# A nanobody against the helix and strands of an Okeania oxidoreductase

The surface covered by this nanobody comprised a helix, hydrophobic side chains on nearby strands, and a loop at the end of the target sequence. The target was a Gfo/Idh/MocA family oxidoreductase from an unclassified Okeania, possibly just one domain of it.

Target sequence: MTDTLRFGIVGTGWIARVIAQGLVDAKNCALVGVASRSISRAQEFGQQFGDVKGFDSWQDLIAWSGVDAIYIATPTALKEEIAVVAAQQKKHVLVDKPFY

Starting nanobody: QVQLVESGGGLVQAGGSLRLSCAASGSLSGIIVRGWYRQAPGKQRELVAAISRKGLTGYADSVKGRFTLSRDNAKNTVYLQMNSLKPEDTAVYYCNVAGLRSYWGQGTQVTVSS

Co-folded model of the target and the binder:
Amino acid sequence: MTDTLRFGIVGTGWIARVIAQGLVDAKNCALVGVASRSISRAQEFGQQFGDVKGFDSWQDLIAWSGVDAIYIATPTALKEEIAVVAAQQKKHVLVDKPFY
Amino acid sequence: QVQLVESGGGLVQAGGSLRLSCAASGSLSGIIVRGWYRQAPGKQRELVAAISRKGLTGYADSVKGRFTLSRDNAKNTVYLQMNSLKPEDTAVYYCNVAGLRSYWGQGTQVTVSS
Repeated sequence: MTDTLRFGIVGTGWIARVIAQGLVDAKNCALVGVASRSISRAQEFGQQFGDVKGFDSWQDLIAWSGVDAIYIATPTALKEEIAVVAAQQKKHVLVDKPFY
Repeated sequence: QVQLVESGGGLVQAGGSLRLSCAASGSLSGIIVRGWYRQAPGKQRELVAAISRKGLTGYADSVKGRFTLSRDNAKNTVYLQMNSLKPEDTAVYYCNVAGLRSYWGQGTQVTVSS
């Protein structure tokens, strides 16, 4: 029943698009949410990948009970802050590059 | 467990081309993306190009139009074709596979002389 991890993505850039397709194609994973500072960009991005909920706040995506894991796809210095908040809320955290 | 082996780096004149290879051994089940990063001396490691399981590619703005990612599923290998190389492309290039677990290669040096 709970074999599928429900992923949210923070960011809507080129790496977010590649990750979203990878999640849709993978077994035991589903893309369920995406966050962007712009709700319209989040919604437009999500529609490309199915029934994906858009958020205008990465904090709201992380707090949402519908998500189990967060992929951080932003190009900004916010990666560490987002990773810490997600971990504090017991979400799995993946980033597109190492913190070192 | 996945092991990654990069090859194809070297010294090349500006305007030249190189093709990097990243062969993976082991199972890639659970991996959602493969890609290439680079790290120039004194700079942070940056994502250059990425490819999804079904072949969707993306590129950093600094390399669009010059670099092309491709794959050979029979050899479990991804390639980075680097054309029109510039001195600012000089870096150690690392291949990466990522999902719930992440694996890195040892890196291959690319040096572009003016």

Numbering runs sequentially along each chain and follows no antibody scheme. All structures and changes in binding were computed, and none was checked by measurement.

At the start, the binder's CDR1 and CDR2 lay along the target helix, from Trp14 to Asp25. CDR3 reached the target's Leu5 and Phe7, while framework residues met its Trp14, Ile15 and the loop from Asp96 to Pro98. Each mutant was made from, and compared with, the best design so far, called the working design.

## Light contacts in CDR3 and CDR2

The first mutant had aspartate in place of the binder's Gly99, a CDR3 residue that only grazed the target's Leu94. With this replacement, predicted affinity fell, and it was set aside. The complex could not be modelled with confidence. A carboxylate may have been poorly suited to a hydrophobic neighbour, or the loop may have needed glycine's flexibility.

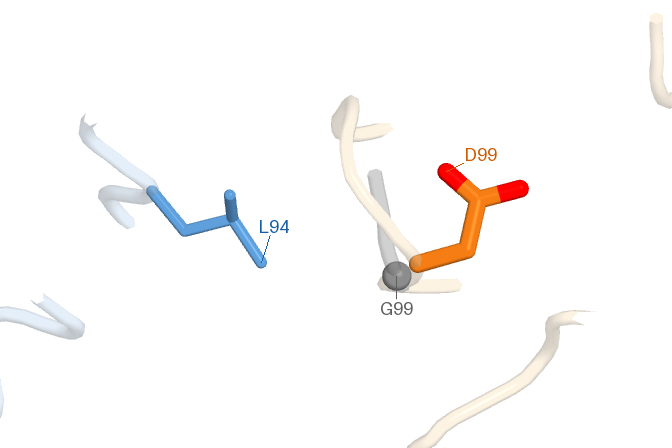
Aspartate in place of Gly99 near the target's Leu94, with the old side chain gray, the new one orange and target residues blue, as in all the close-ups. Dashes in these pictures mark polar contacts in a single prediction; a bond that most other predictions lack is treated as absent in the text.

Next came phenylalanine in place of Tyr59, in the binder's CDR2, which made marginal contact with the target's Trp14. The predicted call was enhanced binding, and this became the working design. Phe59 touched Trp14 just as lightly, so the contacts did not explain why removing the hydroxyl helped.

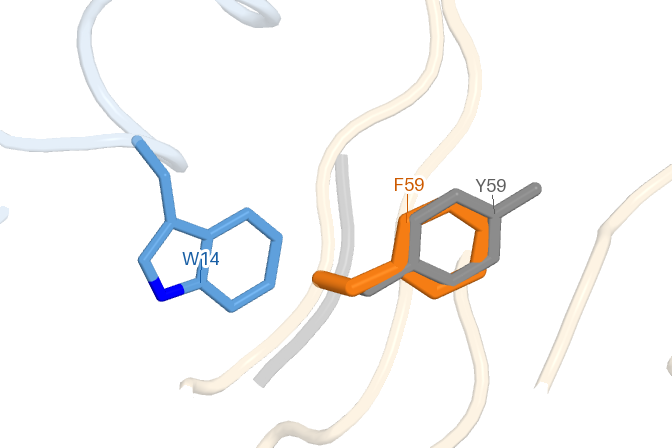
Phenylalanine in place of Tyr59, with the target's Trp14.

Methionine was then put in place of the binder's Gly58, which brushed the target's Trp14 and Val18. This replacement seemed strongly unfavorable to predicted binding, and the glycine stayed. No reliable binding arrangement emerged. A glycine lying near a helix can make few contacts yet leave little room, so a long side chain probably crowded the target.

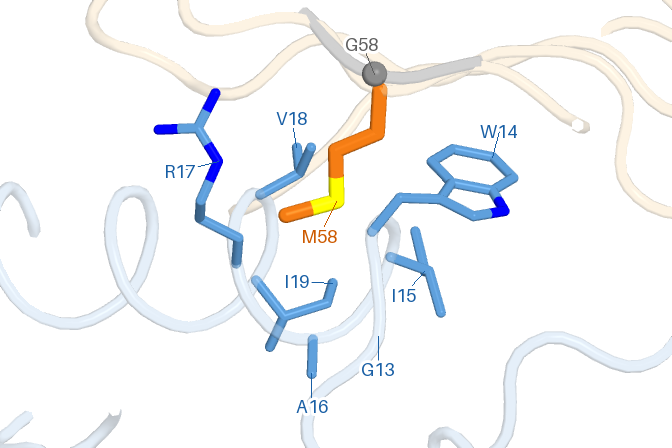
Methionine in place of Gly58, laid onto the earlier design's pose beside the target's Trp14, Arg17 and Val18.

## CDR1 and its neighbours between the helix and Tyr71

One mutant combined isoleucine in place of the binder's Val33 with asparagine in place of its Ala98. Val33, in CDR1, had rested on the target's Ile19, while Ala98, in CDR3, had no steady partner. Predicted binding improved, and both replacements entered the working design.

Ile33 reached the target's Val18 as well as Ile19, and Asn98 formed a hydrogen bond to its Tyr71. Elsewhere, the binder's Ile32 gained contact with Tyr71, its Ala50 traded Trp14 for Val18, and its Ala60 met Trp14. Fuller hydrophobic packing and a new polar bond were both plausible contributors, but neither replacement was tested alone.

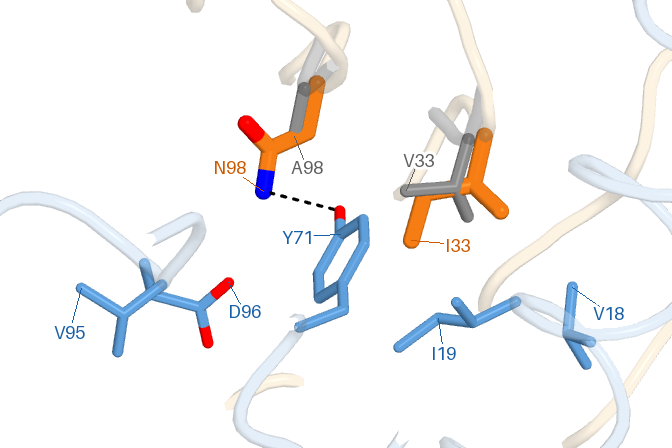
Isoleucine in place of Val33 and asparagine in place of Ala98, with the target's Val18, Ile19, Tyr71 and Val95.

Tyrosine was tried in place of Ser52, a binder CDR2 residue lying against the target's Gln21. With it, predicted affinity dropped steeply, and the mutant was discarded. Its placement on the target was uncertain. The likely reason was that an aromatic ring could not fit where a small side chain had sat close to the helix.

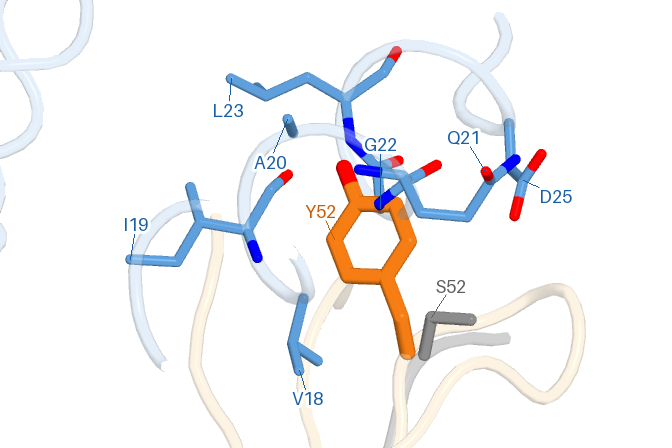
Tyrosine in place of Ser52, laid onto the earlier design's pose beside the target's Val18, Gln21, Gly22 and Asp25.

The same tyrosine in place of Ser52 was then paired with valine in place of the binder's Ile32. The serine had touched the target's Gln21, and the isoleucine its Ile19, Gly22, Leu23 and Tyr71. The prediction was greatly reduced binding, again without a dependable complex, and neither replacement was kept. The tyrosine had done comparable harm alone, so valine's own effect remained unknown.

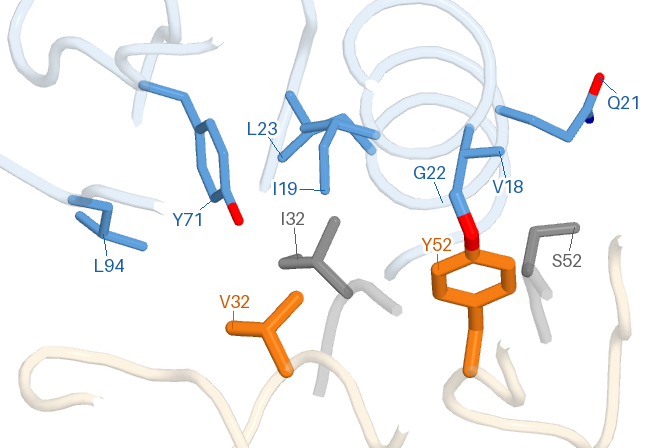
Valine in place of Ile32 and tyrosine in place of Ser52, with the target's Ile19, Gln21, Gly22, Leu23 and Tyr71.

Methionine in place of the binder's Ile32 changed that same contact with the target's Ile19, Gly22, Leu23 and Tyr71 on its own. It appeared highly unfavorable to predicted binding, and the isoleucine was retained. The mutant had no convincing bound position. Both residues are hydrophobic and similar in volume, which suggested that isoleucine's compact, branched shape mattered here.

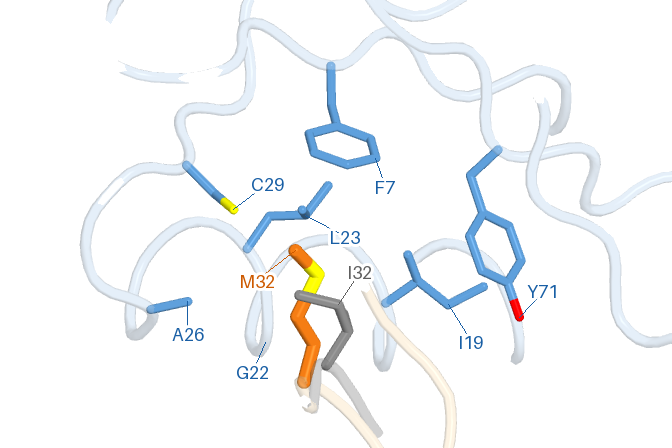
Methionine in place of Ile32, among the target's Ile19, Gly22, Leu23 and Tyr71.

## CDR2 and CDR1 along the helix

Methionine was also tried in place of the binder's Ile51, a CDR2 residue that skimmed the target's Val18. Predicted binding was roughly preserved, and the working design stayed as it was. Met51 had the same faint contact, while the binder's Ala50 shifted from Val18 to Trp14 and its Ala60 lost Trp14. Position 51 probably contributed little directly to the interface.

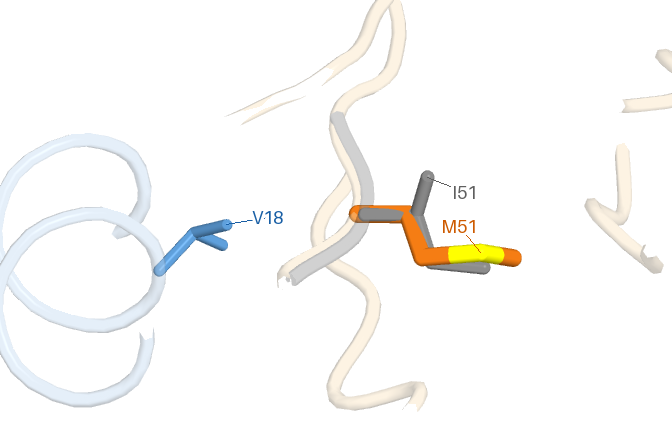
Methionine in place of Ile51, with the target's Val18.

The next mutant carried histidine in place of the binder's Lys54, which lay against the target's Asp25 at the end of the helix. Predicted affinity fell sharply, and the lysine stayed. No trustworthy complex was obtained. Histidine is shorter and mostly uncharged at neutral pH, so it may have lacked the reach and charge that suited an acidic neighbour, although lysine had shown no salt bridge.

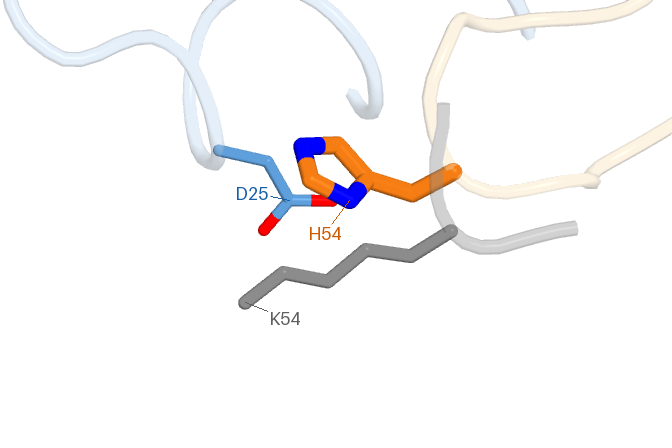
Histidine in place of Lys54, with the target's Asp25.

Leucine in place of the binder's Ser52 put a hydrophobic side chain at the contact with the target's Gln21. The predicted call was much weaker binding, and it was not adopted. The binder's position was left unresolved. Though smaller than tyrosine, leucine was probably still too bulky for this spot.

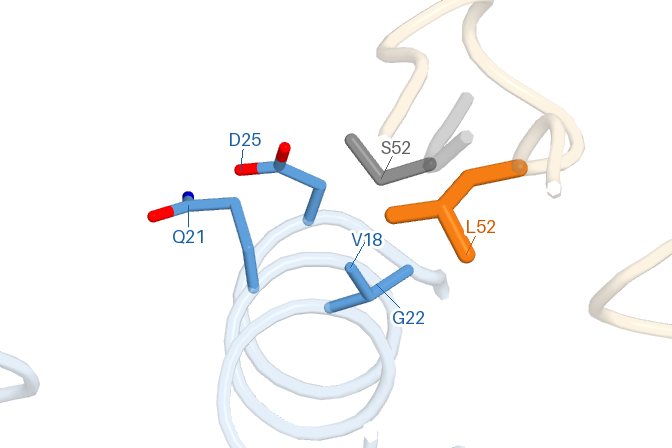
Leucine in place of Ser52, with the target's Val18, Gln21, Gly22 and Asp25.

In CDR1, glycine was put in place of the binder's Ile33, which covered the target's Val18 and Ile19. This seemed very unfavorable to predicted binding, and the isoleucine remained. The modelled complex was unreliable. Removing the side chain presumably left a gap over these hydrophobic residues and may also have loosened the loop.

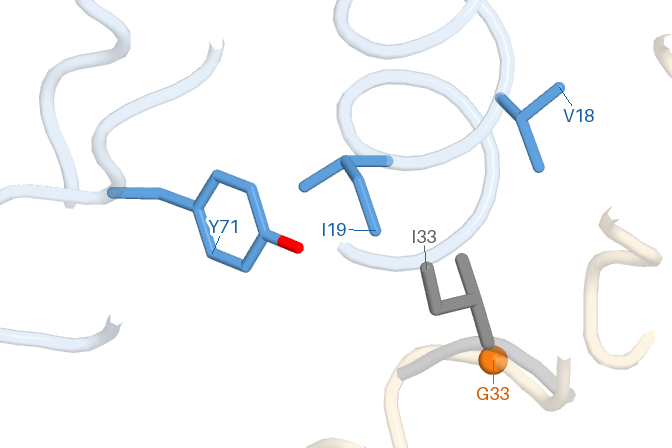
Glycine in place of Ile33, with the target's Val18, Ile19 and Tyr71.

Another mutant had glutamate in place of the binder's Ala50, whose methyl group sat on the target's Val18. Predicted binding was severely impaired, and the replacement was dropped. No well-defined arrangement was found. Glutamate likely brought both excess bulk and a charge, costly to shield from water, into a close hydrophobic contact.

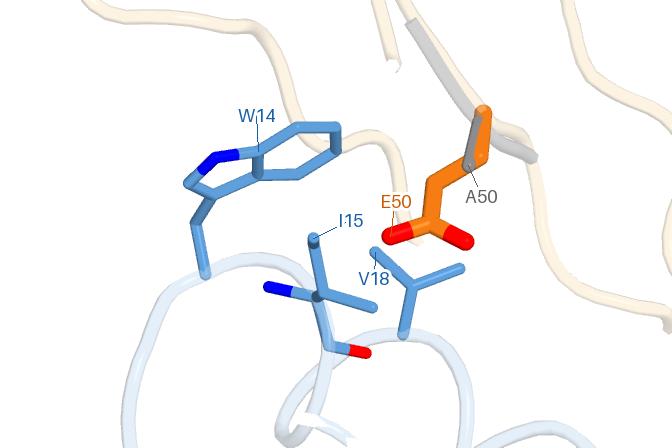
Glutamate in place of Ala50, laid onto the earlier design's pose beside the target's Trp14, Ile15 and Val18.

Aspartate was next put in place of the binder's Ser52, opposite the target's Gln21. Predicted affinity declined steeply, so this too was left out. The complex was again uncertain. Even this modest increase in size may have been too much, and repulsion from the target's nearby Asp25 could have added to the cost.

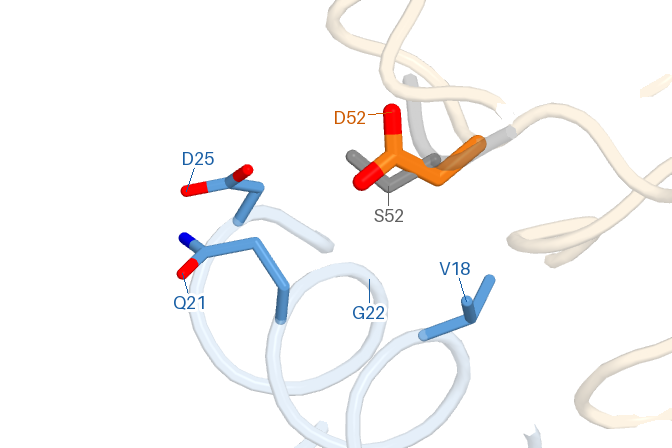
Aspartate in place of Ser52, with the target's Val18, Gln21, Gly22 and Asp25.

Alanine in place of the binder's Ser52 removed the hydroxyl from the same contact with the target's Gln21. The prediction was enhanced binding, and this mutant became the working design. Ala52 still lay against Gln21. In addition, the backbone of the binder's Lys54 formed a hydrogen bond to the target's Asp25, and the binder's Leu100 met the target's Leu94. The smaller residue may have let CDR2 settle closer to the helix, consistent with the losses seen for larger ones.

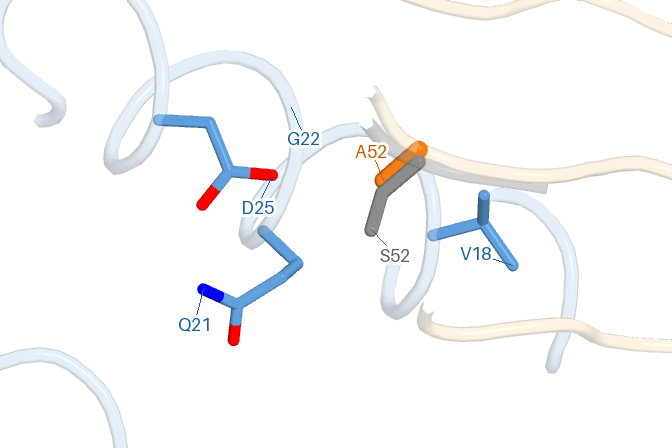
Alanine in place of Ser52, with the target's Val18, Gln21, Gly22 and Asp25.

Alanine was also put in place of the binder's Thr57, which had only a glancing contact with the target's Val18. It seemed inconsequential for predicted binding and was not carried forward. Ala57 kept that slight contact, while the binder's Ala50 moved from Val18 to Trp14 and its Leu100 lost Leu94. The threonine side chain apparently offered the target little.

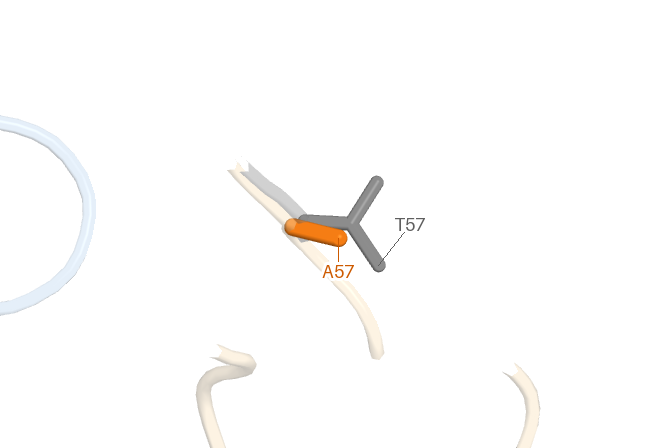
Alanine in place of Thr57, with no target residue close enough to be drawn.

## CDR3 on the strands and CDR2 on the helix

One mutant combined tryptophan in place of the binder's Ile51 with methionine in place of its Asn98. Ile51 had grazed the target's Val18, while Asn98 by then formed hydrogen bonds to the target's Tyr71 and the backbone of Val95. Predicted binding was heavily impaired, and both were rejected. The binder could not be placed reliably. Methionine could not have reproduced those bonds, and tryptophan may have distorted CDR2, but their effects could not be separated.

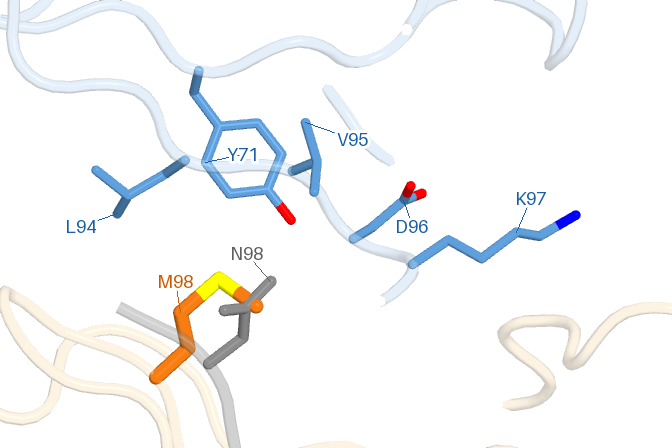
Methionine in place of Asn98, with the target's Tyr71, Leu94 and Val95.

Arginine was tried in place of the binder's Ala50, at its contact with the target's Val18. Predicted affinity fell a long way, and the alanine stayed. No credible complex resulted. Since glutamate had fared similarly, the problem was probably bulk or the burial of a charge of either sign.

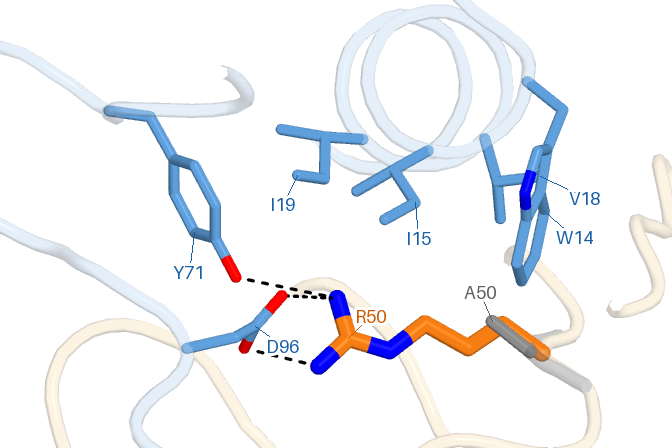
Arginine in place of Ala50, with the target's Trp14, Ile15, Val18 and Asp96.

In CDR3, phenylalanine was put in place of the binder's Leu100, which at this stage touched the target's Leu5 and Leu94. The predicted call was stronger binding, and the replacement joined the working design. Phe100 kept both partners and also reached the target's Phe7 and Cys29. Its broad ring likely covered this hydrophobic patch on the strands more fully than leucine had.

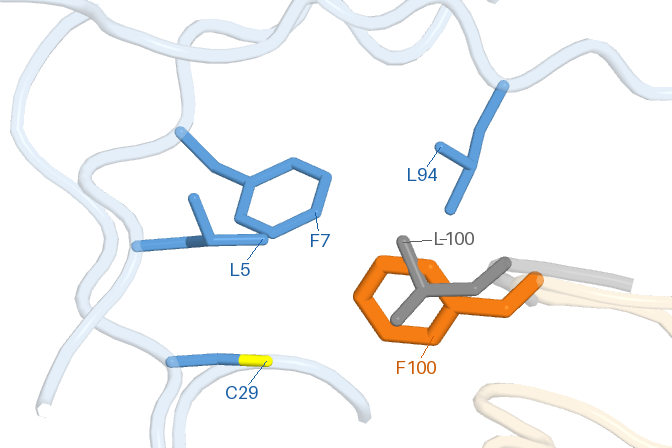
Phenylalanine in place of Leu100, with the target's Leu5, Phe7, Cys29 and Leu94.

Valine was then put in place of the binder's Ala52, beside the target's Gln21. It appeared strongly unfavorable to predicted binding, and the alanine was kept. The bound arrangement became uncertain. Like tyrosine, leucine and aspartate, valine was larger than the original serine, which pointed to size as the main constraint.

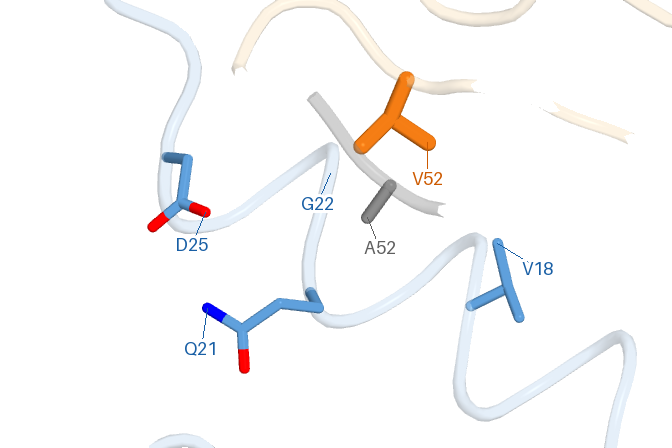
Valine in place of Ala52, with the target's Val18, Gln21, Gly22 and Asp25.

## The resulting complex

The best design overall carried Ile33, Ala52, Phe59, Asn98 and Phe100. It was predicted to bind far better than the starting nanobody, and its interface was modelled with confidence.

Final nanobody: QVQLVESGGGLVQAGGSLRLSCAASGSLSGIIIRGWYRQAPGKQRELVAAIARKGLTGFADSVKGRFTLSRDNAKNTVYLQMNSLKPEDTAVYYCNVNGFRSYWGQGTQVTVSS

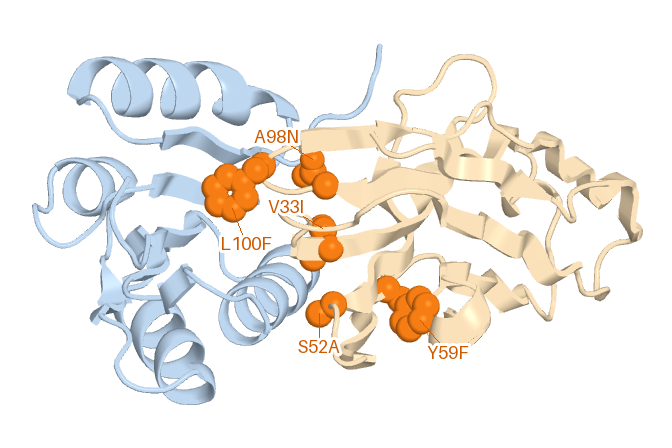
The whole final complex, with the target pale blue, the binder pale orange and the side chains that differ from the start as orange spheres.

## What the target wants from a binder

The predictions favored fitted hydrophobic side chains on the helix. The binder's Ile32 lay against the target's Gly22, Leu23 and Tyr71, and its Ile33 against Val18 and Ile19. CDR2 did best with small residues facing the helix: Ala50 at the target's Val18, Ala52 at Gln21, and Gly58 near Trp14. The binder's Lys54 was preferred over histidine beside the target's Asp25.

On the strands, the predictions favored an aromatic ring at binder position 100, spanning the target's Leu5, Phe7, Cys29 and Leu94. The binder's Asn98 supplied hydrogen bonds to the target's Tyr71 and Val95 backbone, though its benefit was never isolated. Phenylalanine was favored at binder position 59 for reasons that remained unclear, and positions 51 and 57 tolerated methionine and alanine, respectively.

The binder's Leu47, Leu56 and Ala60 also covered the helix, and its Arg45 and Trp104 met the target's Pro98, but these were never varied. The predictions argued against anything larger than serine at binder position 52, long charged side chains at 50, methionine at 32 or 58, glycine at 33 and aspartate at 99.